Substitutions in a nanobody against a MoaD/ThiS family protein

The target is a MoaD/ThiS family protein from Pyrodictiaceae.

Target sequence: MNVLVNSNYYLRKLREGRLANINRQSQQDNTTIEVEVIGSLSAKLRTTKLVFSVKGRITVEELLALLANKLTSIFHNARPKPGILIFINGRDYRVYSKDELLGDRLKVVIIQVFHGG

Starting nanobody, numbered sequentially rather than by an antibody scheme: QVQLQESGGGLVQAGGSLRLSCAASGSTSSITYYGWYRQAPGKQRELVAVITDVRTAYADSVKGRFTISRDNAKNTVYLQMDSLRPEDTAVYYCNAVDLSGGTKSYWGQGTQVTVSS

Folding the sequences together gives this model.
């Protein structure tokens, strides 16, 4: 009985090598990140939208770290606090693989589902 | 376009149960999440529960008593409401949100839930 090697695993390993050793310098394209904050959270943070760019492509973990730096009150240890949902390009951030490089245009939506938050 | 139709509301004694249904039709494949909101007389509409591809979330006031779920075959979202209390009396609204291209929000007409003591 043989276990088929998942092609996503192989691509992930290549991205790890590229990020750590060589490809960081070759990835000059910017990633544009648009963050929209919805509902009562936008009033609490006194903002509805942030737009910024970073050099190269980034992973979900890198994006979360950037968001935690810009929106410190809703993160703890680079993770959203309980009751905060984050969507990237229409999908909950948890559906992306840890090492998967995201696209060059990221639409991030942040929602608080708890009022007591 | 997405159309939502709620059903299952009614009158129930405190401690009882109801199950609300929200039948979705139209371009539902692009919906990022569904939610249930409620609005009691004289109060602002509040989020009760949310369901995404990978998780559910609840307002503190209903956690442990209400359960959101979905049946993909019927394209229907449910809110199971147990241990109902008079303060749960409200019009309940189904909400569908599409975040793929921009924020598009769709609402049902609402269903009345009345919990008598």
């Amino acid at each position: 009985m043989n276990v088929l090697v998942n092609s996503n695993y192989y691509l992930r390993k290549l991205r790890e090598g590229r990020l750590a050793n060589i490809n960081r310098q070759s990835q000059q394209d910017n990633t544009t990140i648009e963050v929209e904050v919805i509902g009562s959270l936008s009033a609490k943070l006194r903002t509805t939208k942030l737009v910024f760019s970073v050099k190269g492509r980034i992973t979900v973990e890198e994006l979360l770290a950037l968001l935690a730096n810009k929106l410190t009150s809703i993160f703890h240890n680079a993770r959203p606090k309980p009751g905060i949902l984050i969507f990237i390009n229409g999908r909950d951030y948890r559906v992306y693989s840890k090492d998967e490089l995201l696209g060059d245009r990221l639409k991030v939506v942040i929602i608080q589902v708890f009022h007591g938050g | 376009q997405v159309q939502l139709q709620e059903s299952g509301g009614g009158l129930v004694q405190a401690g009882g149960s109801l199950r609300l249904s929200c039948a979705a039709s139209g371009s539902t494949s692009s919906i990022t999440y569904y939610g249930w909101y409620r609005q009691a007389p004289g109060k602002q509409r509040e989020l009760v529960a949310v369901i995404t591809d990978v998780r559910t979330a609840y307002a503190d006031s209903v956690k442990g008593r209400f359960t959101i779920s979905r049946d993909n075959a019927k394209n229907t979202v449910y809110l199971q409401m147990d241990s109902l209390r008079p303060e749960d009396t409200a019009v309940y609204y189904c909400n569908a949100v599409d975040l793929s291209g921009g924020t598009k929000s769709y609402w049902g007409q609402g269903t009345q839930v009345t919990v008598s003591s």

All structures and binding effects described here are computed predictions, and none is measured.

Trial 1. Q: What does Leu99Arg+Gly101Ile do in the binder's CDR3 loop? A: It is predicted to diminish binding, so the starting nanobody remains the working design. Binder Leu99 originally rests against Phe87 and Val109 on the target's strands, while the Gly101 backbone hydrogen-bonds to target Lys107. The variant cannot be placed reliably. A charge beside hydrophobic residues or a less flexible loop could be responsible, but the two effects are not separated.

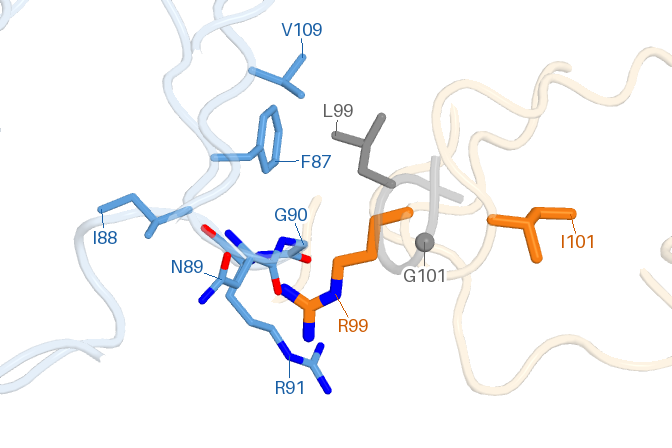
Leu99Arg+Gly101Ile is overlaid on the earlier pose near target Phe87 and Val109, with old side chains gray, new ones orange and target residues blue. Throughout, dashed lines are the polar contacts of just the one model drawn; some don't hold up in repeat predictions, and the text doesn't count them.

Trial 2. Q: How does Val54Ile+Arg55Thr fare in the binder's CDR2? A: The pair is favored by the calculation and enters the working design. Ile54 keeps valine's contacts with target Asp92 and Val95 and also reaches Arg94. Arg55 lies against target Leu85 but close to the like charge of Arg94, whereas neutral Thr55 only grazes this area. Fuller packing and less repulsion may both contribute. Elsewhere, binder Val50 gains contact with target Leu85, and binder Thr32 loses its hydrogen bond to the target's Gly90 backbone.

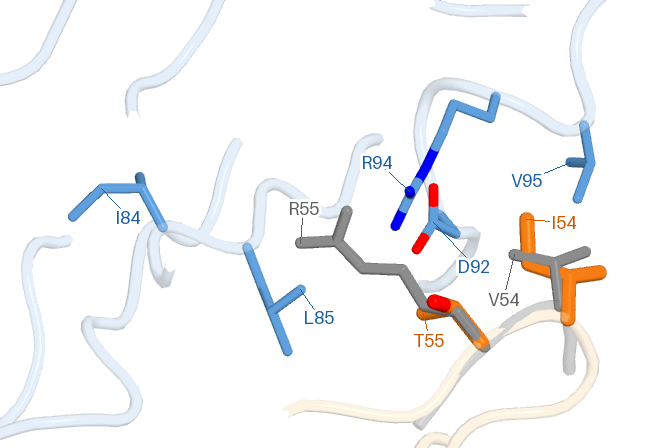
Val54Ile+Arg55Thr is shown with target Leu85, Asp92, Arg94 and Val95.

Trial 3. Q: What happens when Asp53Glu lengthens an acidic side chain in CDR2? A: The substitution is disfavored by the calculation and is not kept. Binder Asp53 forms a salt bridge with target Arg91 in the starting model, but has no consistent partner in the working design. Glu53 finds none either, and the binder shifts on the target. The contacts at this position do not explain the decline.

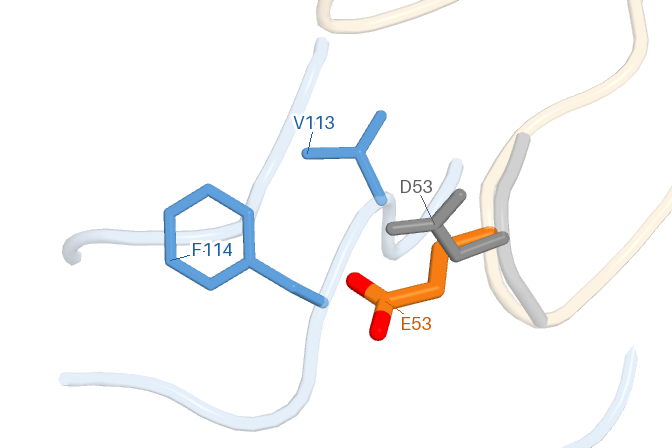
Asp53Glu is shown with target Val113 and Phe114, with the old binder overlaid on the new pose.

Trial 4. Q: What comes of removing a methyl group from CDR1 with Thr32Ser? A: This is predicted to boost binding greatly, and it joins the working design. Like threonine, Ser32 sits against target Phe87, but it also restores the hydrogen bond to the target's Gly90 backbone. The smaller side chain may let the hydroxyl approach that loop more easily. As the pose shifts, binder Leu47 and Ala57 gain contact with target Phe114, and binder Thr52 hydrogen-bonds to target Asp92. In exchange, binder Val50, Ala57 and Thr103 let go of target Leu85, Val113 and Glu36, respectively.

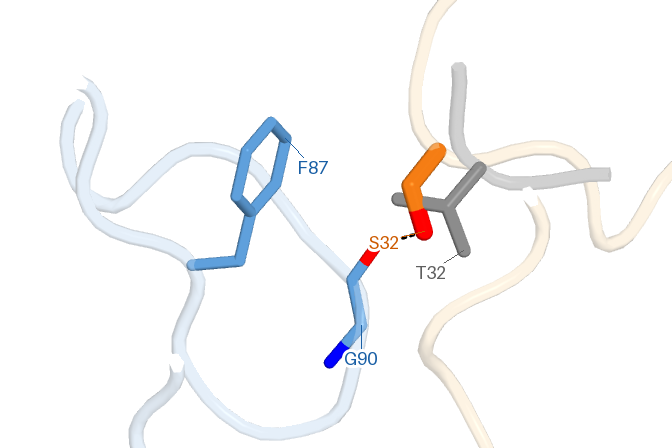
Thr32Ser is shown beside target Phe87 and Gly90.

Trial 5. Q: How does the aromatic substitution Leu99Trp affect CDR3? A: The calculation strongly disfavors it, and leucine stays. Trp99 meets the same target residues as Leu99, namely Phe87 and Val109. Binder Thr103 gains a hydrogen bond to target Lys107, while binder Thr52 loses its bond to target Asp92. The larger ring may disturb the fit elsewhere, although this trade hardly explains so large a decline.

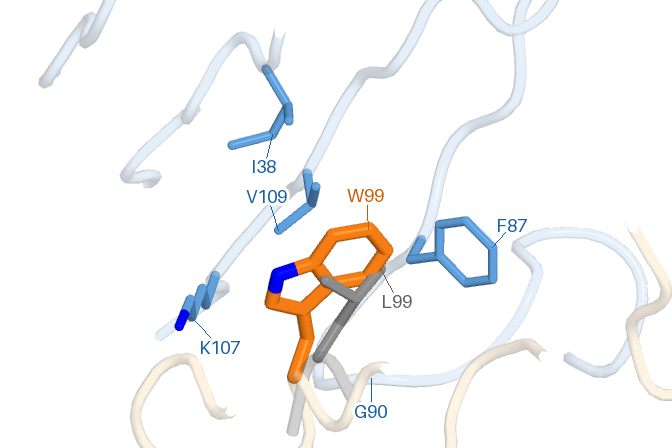
Leu99Trp is shown among target Ile38, Phe87, Lys107 and Val109.

Trial 6. Q: What is the effect of Tyr58Trp+Ala59Trp in CDR2? A: The pair is predicted to diminish binding sharply and is set aside. Beforehand, binder Tyr58 brushes target Phe114 and binder Ala59 rests against it. Afterward the pose shifts, leaving Trp58 without a steady partner and Trp59 against target Phe87, Gly90 and Val109. Binder Leu47, Thr52 and Ile54 lose interactions with target Phe114, Asp92 and Arg94, respectively. The added bulk appears to rearrange the interface.

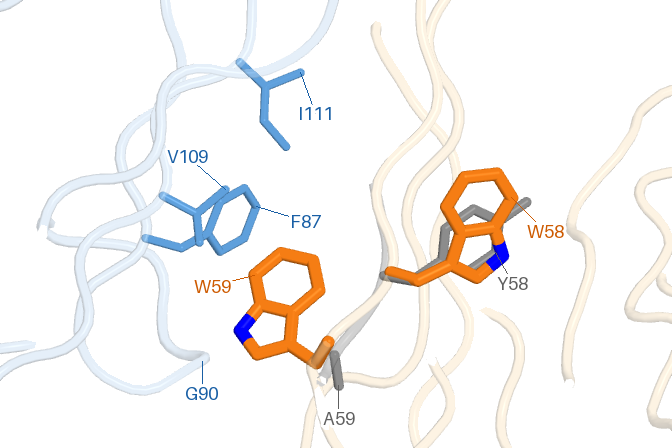
Tyr58Trp+Ala59Trp is shown near target Phe87, Gly90 and Val109, with the old binder overlaid on the new pose.

Trial 7. Q: What does Tyr58Trp do by itself? A: It is strongly disfavored by the calculation, so the working design keeps tyrosine. Either ring makes only glancing contact with target Phe114, and the contacts offer no explanation. This substitution alone could account for the preceding result, which leaves the separate effect of Ala59Trp unknown.

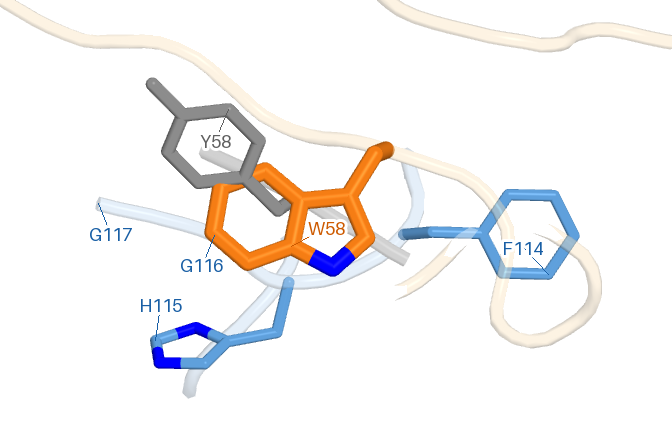
Tyr58Trp is shown near target Phe114, His115, Gly116 and Gly117.

Trial 8. Q: How does Ile54Asp+Leu99Val, spanning CDR2 and CDR3, turn out? A: It is predicted to diminish binding greatly, and neither substitution is kept. The binder adopts a different pose. Its residue 54 leaves target Asp92, Arg94 and Val95 to hydrogen-bond with Ser40 and lie against Phe114. Its residue 99 leaves target Phe87 and Val109 and merely skims Val113. Repulsion from target Asp92 and reduced hydrophobic packing are both plausible causes.

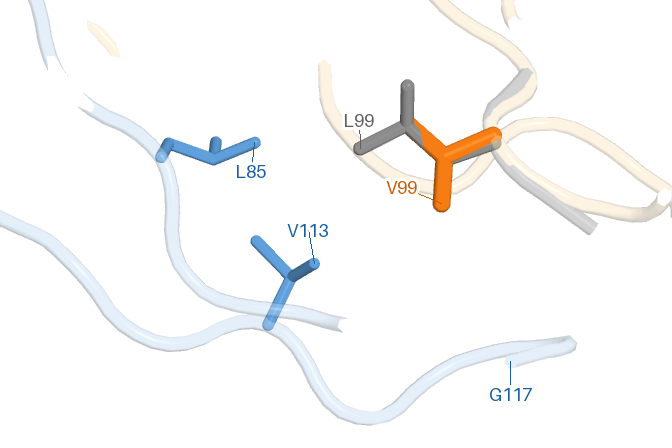
Leu99Val is shown with target Leu85, Val113 and Gly117, with the old binder overlaid on the new pose.

Trial 9. Q: What follows from Ser32Met in CDR1? A: The calculation disfavors it by a wide margin, and serine stays. Binder Ser32 touches target Phe87 and hydrogen-bonds to the Gly90 backbone, whereas the variant yields no dependable pose. Methionine is longer and has no hydroxyl, so it probably suits this close approach to the target's loop poorly.

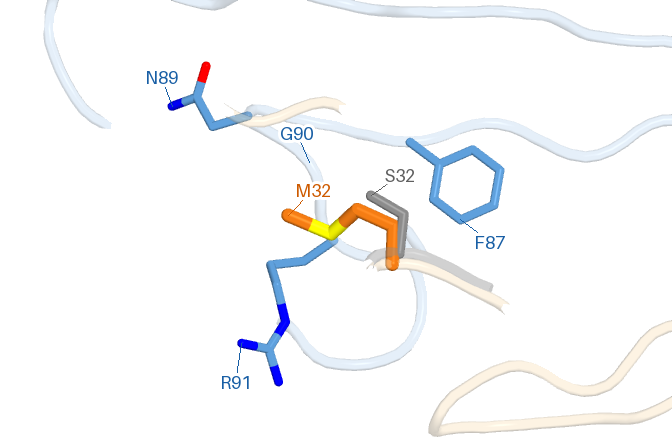
Ser32Met is overlaid on the earlier pose beside target Phe87, Asn89, Gly90 and Arg91.

Trial 10. Q: What about Ser32Asn+Ile54Val, in CDR1 and CDR2? A: This pair is predicted to diminish binding steeply and is dropped. In the working design, Ser32 engages target Phe87 and Gly90, and Ile54 covers target Asp92, Arg94 and Val95. The variant's placement is too uncertain to assign contacts. Because the starting binder docks with Val54, suspicion falls more on Asn32, which is polar but larger than serine. This trial does not isolate it, however.

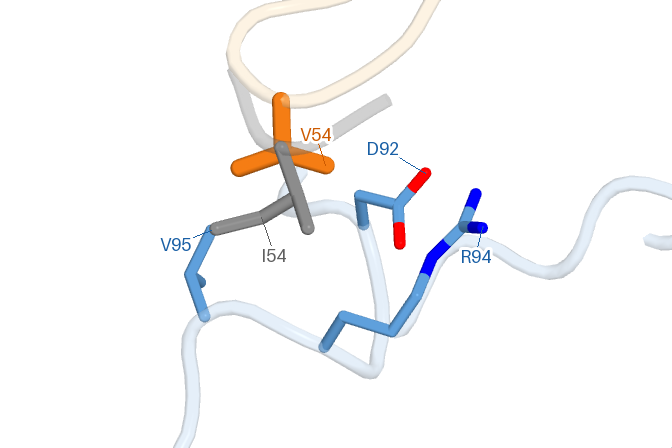
Ile54Val is shown with target Asp92, Arg94 and Val95.

Trial 11. Q: What happens when Tyr33Glu swaps a CDR1 ring for an acid? A: It is heavily disfavored by the calculation, and the working design is unchanged. Binder Tyr33 lies against target Phe87. Glu33 ends up elsewhere in a different pose, touching target Leu66 and forming a salt bridge with target Lys70. The aromatic ring probably helps hold the binder on the hydrophobic strand surface, and the new ion pair does not appear to compensate.

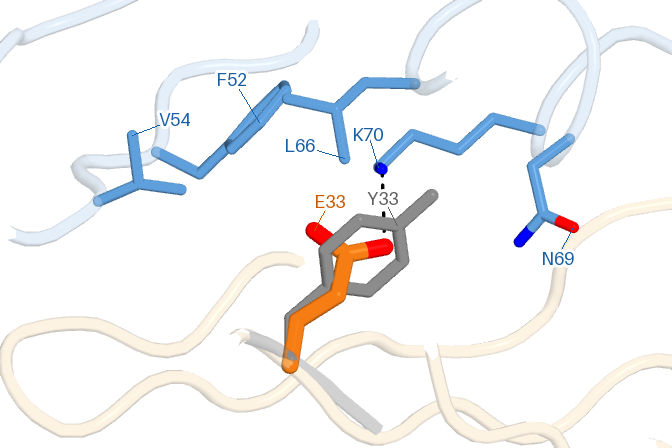
Tyr33Glu is shown near target Leu66, Asn69 and Lys70, with the old binder overlaid on the new pose.

Trial 12. Q: How does Asp53Glu fare now that the binder carries Ser32? A: It is predicted to boost binding and becomes part of the working design. In this background, binder Asp53 forms a salt bridge with target Arg91. Glu53 keeps that bridge and, with its extra methylene, also reaches target Val95. Binder Val50 regains contact with target Leu85. The same substitution is disfavored in trial 3, so the shift accompanying Thr32Ser probably puts the longer side chain where it can be useful.

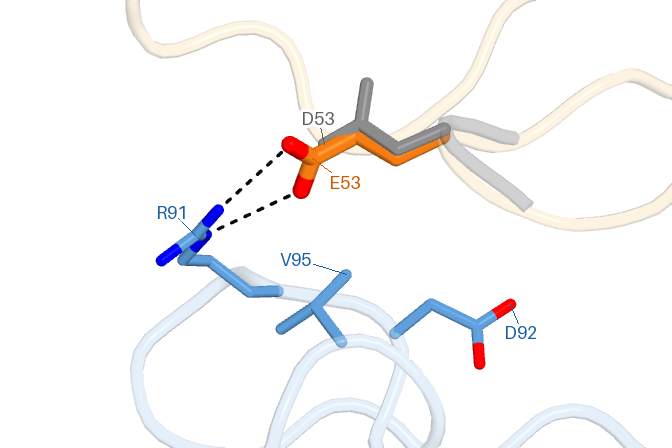
Asp53Glu is shown with target Arg91, Asp92 and Val95.

Trial 13. Q: What results from Tyr33Arg+Ala59Ile, in CDR1 and CDR2? A: The calculation strongly disfavors the combination, which is not carried forward. Binder Tyr33 normally covers target Phe87 and Ile111, and binder Ala59 meets target Phe114. No trustworthy pose emerges for the variant. As in trial 11, a charge at position 33 may be a poor match for hydrophobic partners, though the bulkier Ile59 could also contribute.

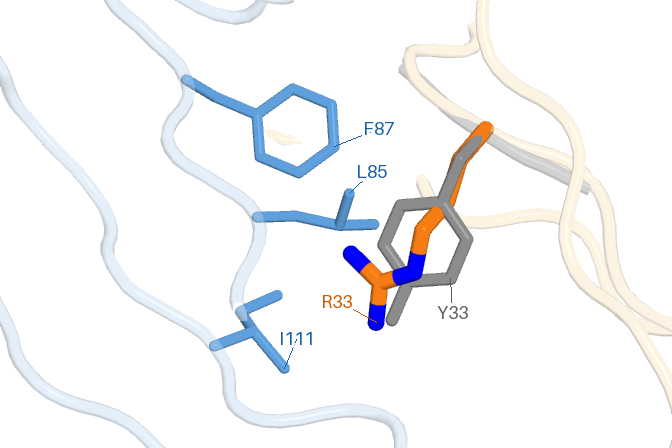
Tyr33Arg is overlaid on the earlier pose near target Leu85, Phe87 and Ile111.

Trial 14. Q: How does the binder respond to Thr52Val+Ala57Arg in CDR2? A: Together they are predicted to diminish binding greatly, and both are discarded. Val52 still touches target Phe87 and Asp92 but lacks the hydroxyl that bonds to Asp92. Arg57 keeps alanine's contact with target Phe114 while bringing a positive charge near target Arg94. The pose shifts, parting binder Val50 from target Leu85 and binder Ile54 from target Asp92 and Arg94. The missing bond and the repulsion may each matter.

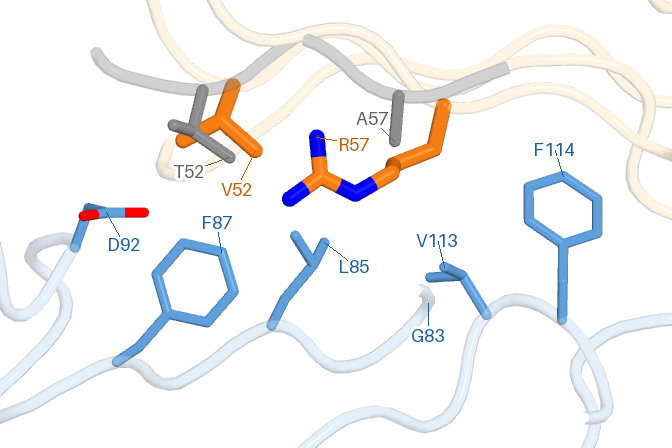
Thr52Val+Ala57Arg is shown among target Leu85, Phe87, Asp92 and Phe114.

Trial 15. Q: What does Val50Lys+Leu99Phe do across CDR2 and CDR3? A: It is strongly disfavored by the calculation and is not adopted. Phe99 retains leucine's contacts with target Phe87 and Val109, adding Ile38 and a backbone hydrogen bond to Lys107. Binder residue 50 moves from target Leu85 to Val113, and binder Thr52 loses its packing against target Asp92. The cost of placing lysine's charge on a hydrophobic surface may outweigh the added contacts, but phenylalanine could be unfavorable too.

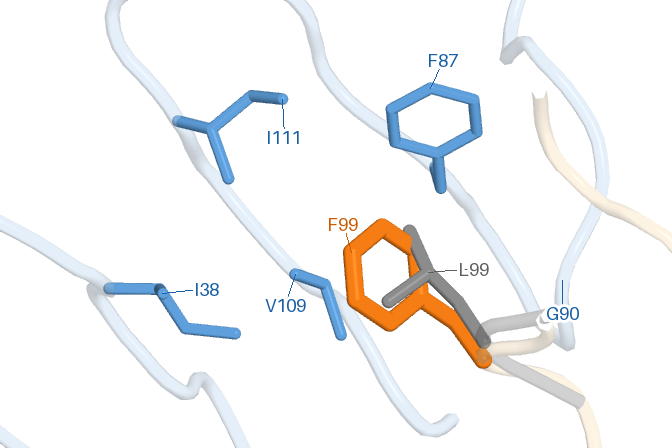
Leu99Phe is shown among target Ile38, Phe87, Val109 and Ile111.

Trial 16. Q: What is the outcome of Ser32Met+Tyr58Leu, in CDR1 and CDR2? A: The pair is predicted to diminish binding sharply, leaving the working design as it is. Met32 lies against target Phe87 and Gly90 without serine's hydrogen bond, and Leu58, like tyrosine, only grazes target Phe114. Binder Val50 trades target Leu85 for Val113, and binder Gly101 loses its backbone bond to target Lys107. Ser32Met is strongly disfavored alone, so the role of Leu58 remains unclear.

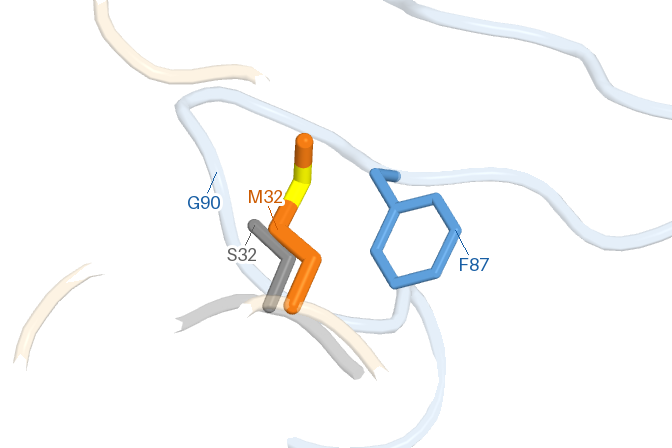
Ser32Met is shown beside target Phe87 and Gly90.

Trial 17. Q: How does Ile54Asn+Tyr58Trp in CDR2 compare with the working design? A: The calculation heavily disfavors it, and it is set aside. Where Ile54 nestles against target Asp92, Arg94 and Val95, polar Asn54 scarcely reaches Asp92 and Val95. Trp58 brushes target Val113 as well as Phe114, and binder Thr52 loses packing against target Asp92. Looser packing may contribute, but Tyr58Trp carries a large predicted penalty even alone.

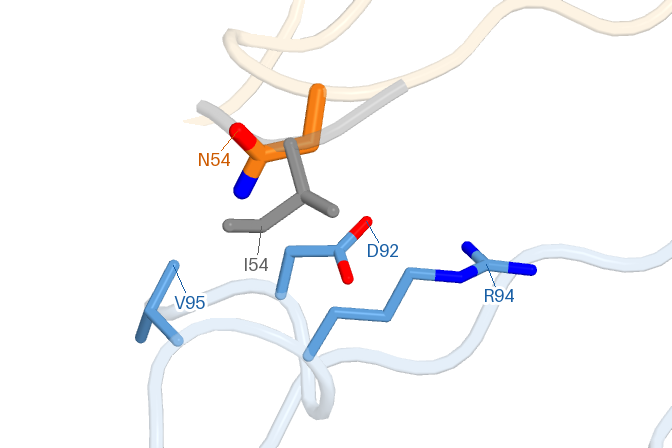
Ile54Asn is shown with target Asp92, Arg94 and Val95.

Trial 18. Q: What does Thr52Arg do in CDR2? A: It is predicted to diminish binding greatly, so threonine stays. Binder Thr52 fits against target Phe87 and Asp92 and hydrogen-bonds to the latter. With arginine, the binder has no reliable placement. Although arginine could in principle pair with target Asp92, it is probably too long for the space that threonine occupies.

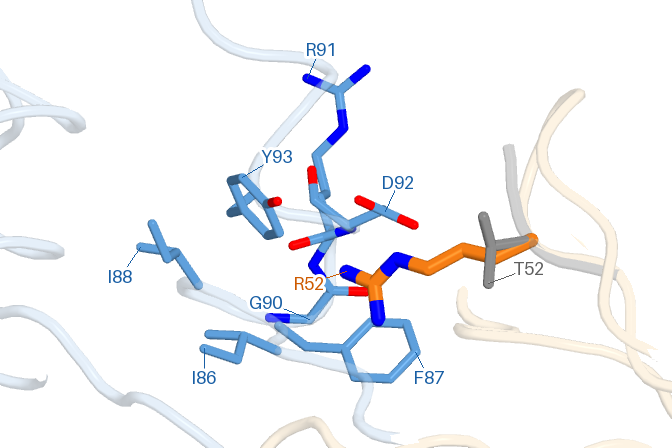
Thr52Arg is overlaid on the earlier pose near target Phe87, Gly90, Arg91 and Asp92.

The best design overall is the working design from trial 12, carrying Thr32Ser+Asp53Glu+Val54Ile+Arg55Thr. The calculation strongly favors it over the starting nanobody, and its interface is modelled with confidence.

Final sequence: QVQLQESGGGLVQAGGSLRLSCAASGSTSSISYYGWYRQAPGKQRELVAVITEITTAYADSVKGRFTISRDNAKNTVYLQMDSLRPEDTAVYYCNAVDLSGGTKSYWGQGTQVTVSS

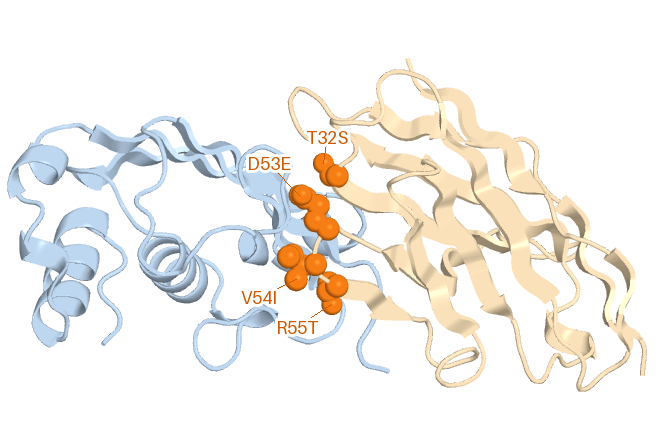
The whole final complex is shown with the target pale blue, the binder pale orange and the side chains that differ from the start as orange spheres.

The predictions favor a binder that covers the target's hydrophobic strand surface around Phe87. Binder Tyr33 supplies an aromatic ring against target Phe87 and Ile111, and binder Leu99 supplies a medium-sized aliphatic side chain against target Phe87 and Val109. Beside them, small hydroxyl-bearing residues are preferred: binder Ser32 bonds to the target's Gly90 backbone, and binder Thr52 to target Asp92. Nonpolar binder Leu47, Val50, Ala57 and Ala59 together cover target Leu85, Val113 and Phe114, while the binder's Gly101 backbone bonds to target Lys107.

Along the target's stretch from Arg91 to Val95, the predictions favor hydrophobic Ile54 together with neutral Thr55 in the binder, plus Glu53 to pair with target Arg91 once binder Ser32 is present. They disfavor designs with larger side chains at binder positions 32 and 52, or tryptophan at 58 or 99. Charge at binder positions 33, 50 or 99, polar residues at 54, and positive charge near target Arg94 also look best avoided, although most of that evidence comes from paired substitutions.